# Side-chain edits to a minibinder against a DUF5906 domain

The site on this target, a DUF5906 domain-containing protein from Enterobacteriaceae, posed the problem of covering a broad, largely nonpolar surface while accommodating the charged side chains and backbone groups scattered around it. Structures and outcomes alike were computed rather than measured, so every effect on binding should be read as a prediction.

Target sequence: PSHWMRTLCDVDFTPPVEGETLETHAPAFWRWLDRAAGGRAEKRDVILAALFMVLANRYDWQLFLEVTGPGGSGKSIMAEIATLLAGEDNATSATIETLESPRERAALTGFSLIRLPDQEKWSGDGAGLKAITGGDAVSVDPKYRDAYSTHIPAVILAVNNNPMRFTDRSGGVSRRRGVFHFPEQITPP

Starting binder, 66 residues: MSSFEKALKKDFDDKELEKKIDERAEYIAEVLGIPKSRYKKMSEEDQEKFKEFVKKNLQKLLKKFR

In the starting model, binder helix 1 set F4 among hydrophobic target side chains, helix 2 ran along target L55, L84 and L85, and helix 4 reached from target P15 to D45. Each design was compared with the parent sequence, meaning the best one up to that point. All edits refer to the binder.

## Design 1: E30D/V31A

E30D/V31A was a poorer predicted binder than the parent sequence. In helix 2, V31 had touched target F29, I81, L84 and L85, whereas alanine reached only the leucines. D30 gained hydrogen bonds to target H3, while binder D11 lost its backbone hydrogen bond to target R58. Reduced nonpolar contact may have outweighed the new bonds, although the edits were not separated.

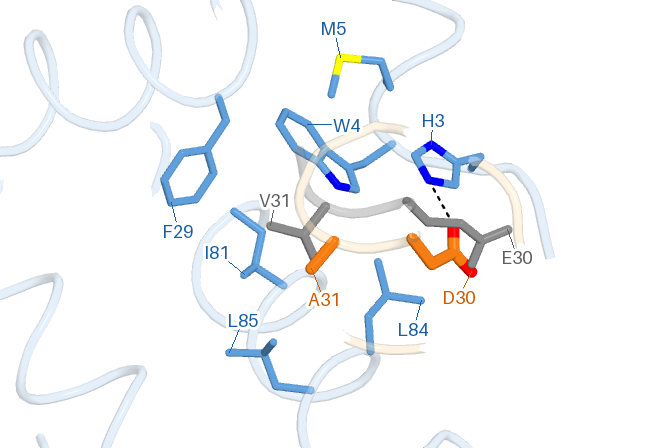
E30D/V31A near target H3, F29, I81, L84 and L85, with old side chains in gray, new ones in orange and target residues in blue. Only one of the repeated predictions is pictured each time, with dashes for its possible hydrogen bonds; only those that persist from model to model count as bonds in the text.

## Design 2: R38W/K64V

R38W/K64V was predicted to bind much worse, and the binder could not be placed reliably. R38, in helix 3, had made no persistent target contact, while K64, in helix 4, had formed a salt bridge with target D45. Valine cannot supply that charge, but the bulky tryptophan may also have contributed.

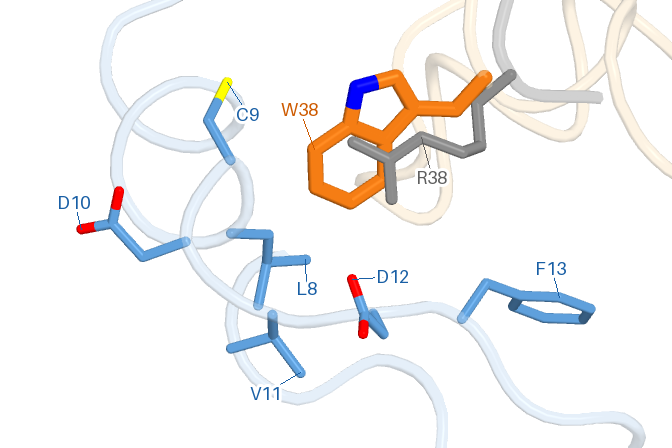
R38W beside target residues L8 to F13.

## Design 3: R24P/E30L

With R24P/E30L, predicted binding was greatly reduced and the binding mode became uncertain. R24 had lain against target L55 and hydrogen-bonded to the backbone of target L85 and A86; E30 had only grazed target L84. Proline cannot donate those bonds and could distort helix 2, making it the likelier cause, though it was not tested alone.

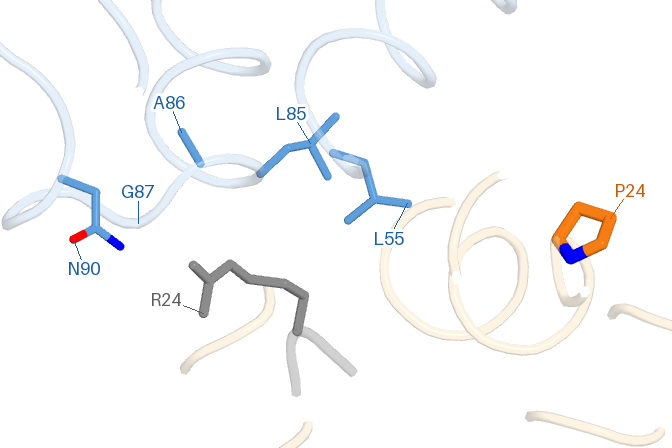
R24P overlaid on the parent pose, with target L55, L85, A86, G87 and N90.

## Design 4: L58D

L58D was predicted to destabilize the complex severely, leaving no dependable model of the interface. L58, in helix 4, had rested against target F52. A carboxylate is costly to strip of water and probably suited this aromatic surface poorly.

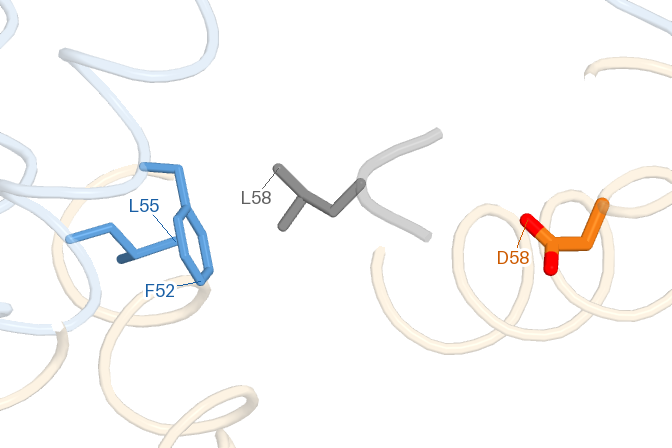
L58D overlaid on the parent pose, beside target F52 and L55.

## Design 5: L61Q

L61Q was a much poorer predicted binder. The helix 4 leucine had spanned target D45, L48 and A49, but glutamine retained only L48. A new contact between binder R24 and target A86 did not compensate. The position appeared to need a nonpolar side chain that fitted closely against the target helix.

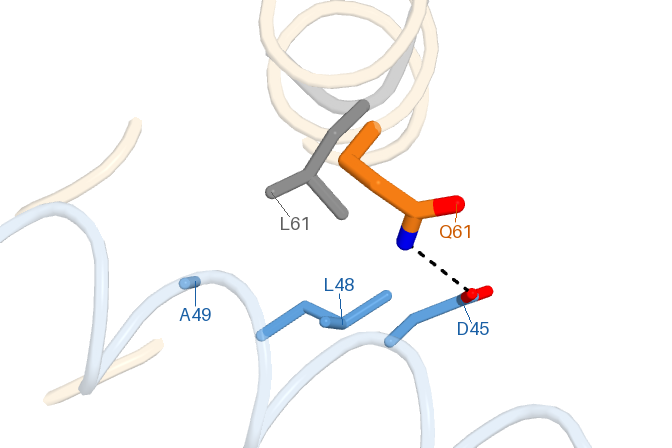
L61Q with target D45, L48 and A49.

## Design 6: K64D

Predicted binding was reduced by K64D. Near the end of helix 4, the salt bridge to target D45 gave way to neighboring negative charges, whose repulsion plausibly explained the result. Binder K10 also lost its hydrogen bond to the backbone of target D60.

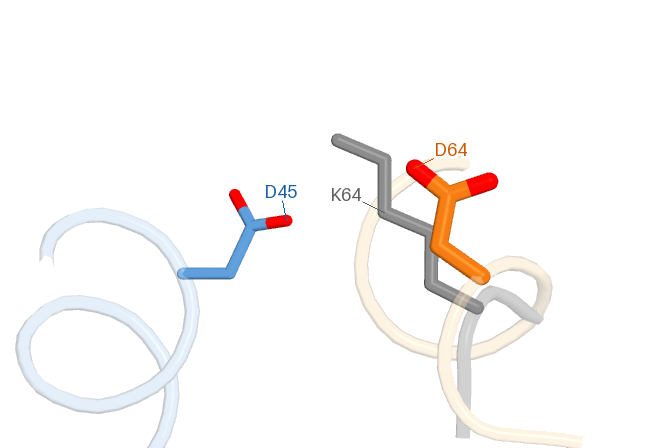
K64D next to target D45.

## Design 7: F4Y/I28A

F4Y/I28A was predicted to bind much worse, with no well-defined bound arrangement. F4 had been surrounded by target V46, A49, A50, W61, L63, L65 and F180, and I28, in helix 2, had touched target L55. Burying a hydroxyl in that pocket could have been costly, as could the gap left by alanine; their shares remained unresolved.

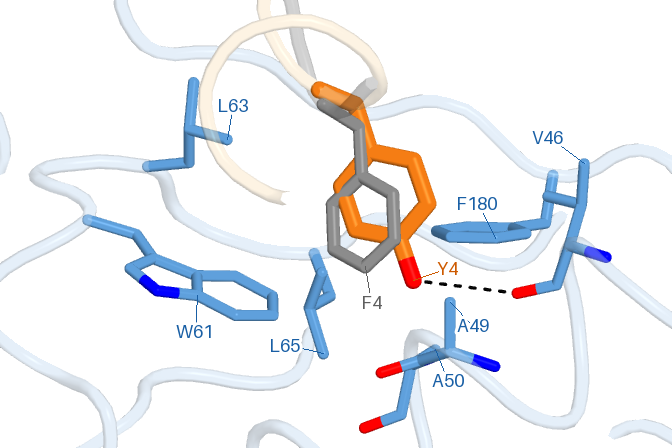
F4Y among target V46, A49, A50, W61, L63, L65 and F180.

## Design 8: K20W

K20W was predicted to destabilize the complex markedly. The lysine in helix 2 had contacted target A56; tryptophan kept that contact and added target N57. Elsewhere, binder F50 met target P16, and binder D11 lost its backbone hydrogen bond to target R58. These contacts did not readily explain so large an effect.

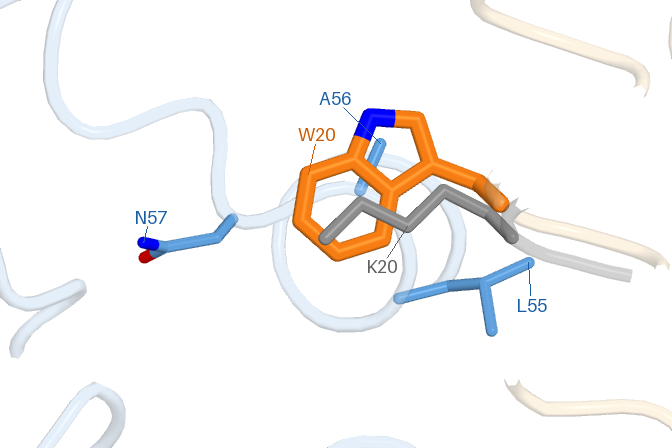
K20W near target L55, A56 and N57.

## Design 9: K20R

K20R left predicted binding essentially unchanged. Arginine preserved the contact with target A56 and added a hydrogen bond to the backbone of target L55. The bond from binder D11 to target R58 disappeared here too, so its loss alone was unlikely to explain the tryptophan result. Position 20 seemed to suit a flexible, positively charged side chain better than a rigid ring.

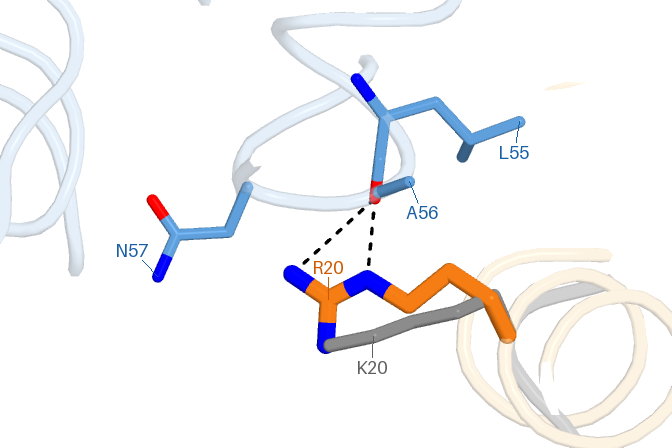
K20R near target L55, A56 and N57.

## Design 10: S3P

S3P was a better predicted binder. At the start of helix 1, serine had only brushed target L63 and R175, whereas proline settled against R175. Binder E30 gained contact with target M5, and binder K10 lost its hydrogen bond to the backbone of target D60. Proline is well tolerated in a helix's first turn, and may have added contact while steadying the segment before F4. This design became the parent sequence.

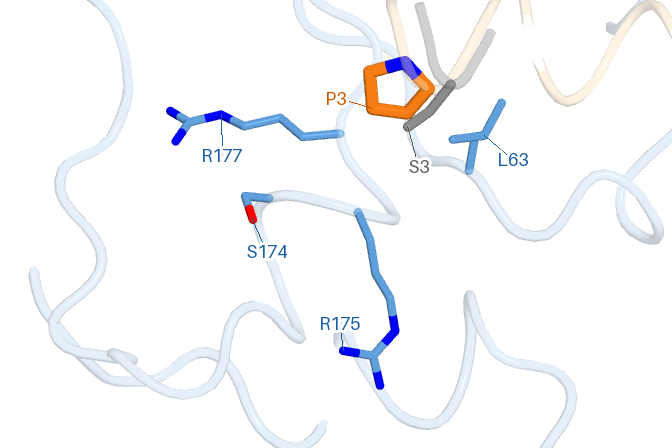
S3P with target L63, S174, R175 and R177.

## Design 11: A7K

Adding A7K greatly reduced predicted binding. The helix 1 alanine had sat against target W61; lysine kept that contact, hydrogen-bonded to the W61 backbone and reached target L63. However, binder D11 came close to the like-charged target D60, and binder E30 lost target M5, although binder M42 gained target F13. The long, charged side chain may have shifted a closely fitted helix.

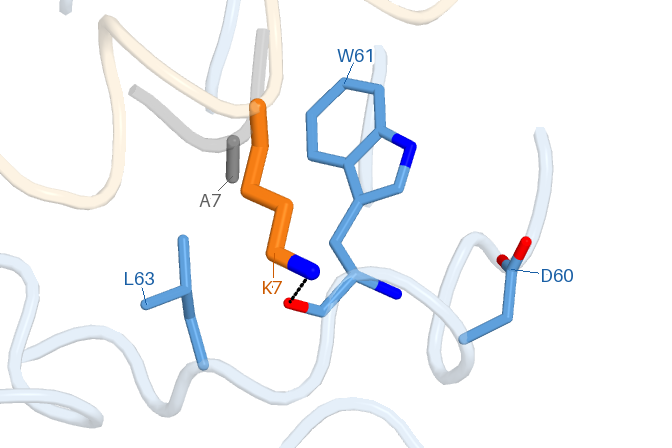
A7K beside target D60, W61 and L63.

## Design 12: Y27N/N57Q

Y27N/N57Q was predicted to stabilize the complex. In helix 2, tyrosine had simply leaned on target L84. Asparagine kept that contact and hydrogen-bonded to the L84 backbone and to target E88, which also gained a salt bridge with binder K36. In helix 4, Q57 made fuller contact with target L22 than N57 had. The added polar bonds offered a plausible explanation, but neither edit was isolated. Both joined S3P in the parent sequence.

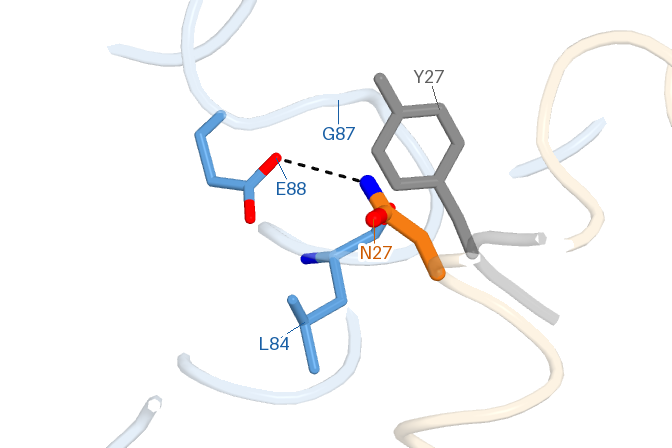
Y27N with target L84, G87 and E88.

## Design 13: F12I/D46N

Predicted binding was about the same with F12I/D46N. F12, in the loop after helix 1, had touched target F52, A56 and R58, while isoleucine retained only F52. In helix 4, the contact of D46 with target P15 gave way to a glancing approach to target F13 and P15. The lost contacts seemed dispensable, unless the edits offset each other.

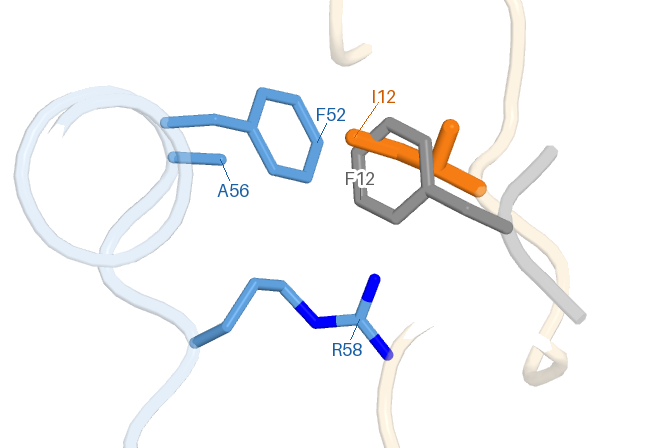
F12I near target F52, A56 and R58.

## Design 14: I28Y

I28Y was predicted to bind worse, although tyrosine, like isoleucine, contacted target L55. Binder R24 left target L85 and hydrogen-bonded to the backbone of target V54 and L55, while binder N27 bonded to the L85 backbone. Binder F12 also lost target A56. The larger ring probably forced its neighbors into a less favorable arrangement.

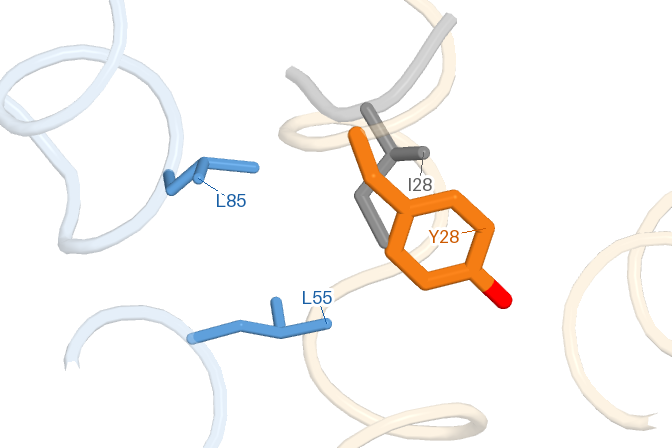
I28Y with target L55 and L85.

## Design 15: D46N

D46N alone left predicted binding effectively unchanged. Both side chains rested against target P15, and binder Q57 gained a hydrogen bond to the backbone of target E20. The charge at position 46 appeared unimportant, which suggested that F12I had also been roughly neutral.

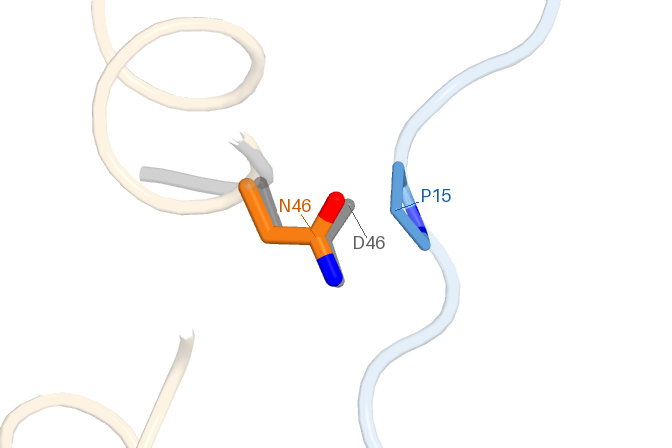
D46N beside target P15.

## Design 16: K20R/Q57E

K20R/Q57E was predicted to bind about as well as the parent sequence, which was retained. K20 had contacted target L55 and A56, whereas arginine touched only A56. Glutamate traded the contact of Q57 with target L22 for a loose approach to target E20, T21 and L22. Since K20R alone had been neutral in an earlier parent, close contact at position 57 was probably not essential.

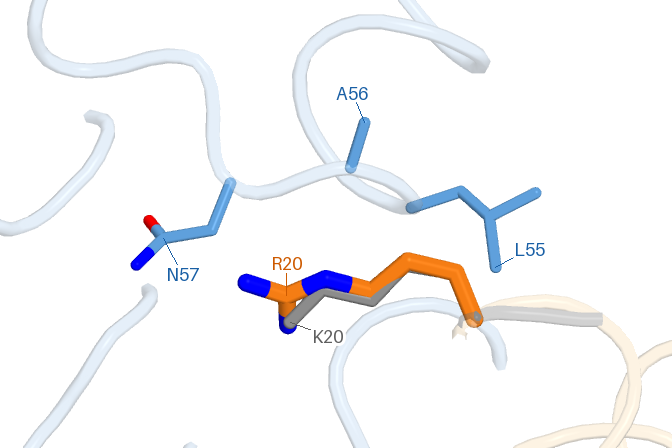
K20R alongside target L55, A56 and N57.

## Final design: S3P/Y27N/N57Q

The best sequence was that of design 12, which was predicted to bind much better than the starting binder and had a confidently modeled interface.

Final sequence: MSPFEKALKKDFDDKELEKKIDERAENIAEVLGIPKSRYKKMSEEDQEKFKEFVKKQLQKLLKKFR

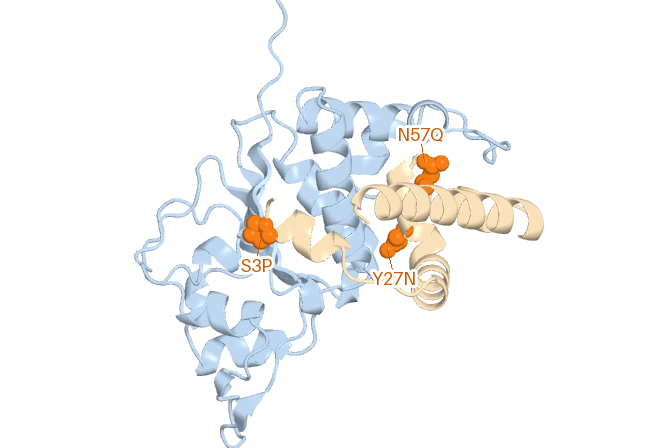
The whole final complex, with the target in pale blue, the binder in pale orange and side chains that differ from the start as orange spheres.

## What the predictions favored at this site

The predictions favored a closely fitted nonpolar core. Single edits supported leucine at binder position 58 against target F52, leucine at 61 against target L48 and A49, a small residue at 7 against target W61, and isoleucine over tyrosine at 28. Binder F4 in its hydrophobic pocket and V31 against target F29 and I81 also appeared worth keeping, though they were changed only in pairs. Binder L8, L32, F53, L62 and F65 extended the core but went untested.

Around that core, the predictions favored proline at binder position 3, a positive charge at 64 facing target D45, and lysine or arginine at 20. Polar partners for target L84 to E88, supplied by binder R24, N27 and K36, were supported less directly. Binder positions 12, 46 and 57 tolerated the similar side chains tried.

The changes to avoid were polar or charged side chains in the core, large rings at binder positions 20 and 28, a negative charge facing target D45 and, probably, proline within helix 2. Extra contacts did not by themselves ensure better predicted binding.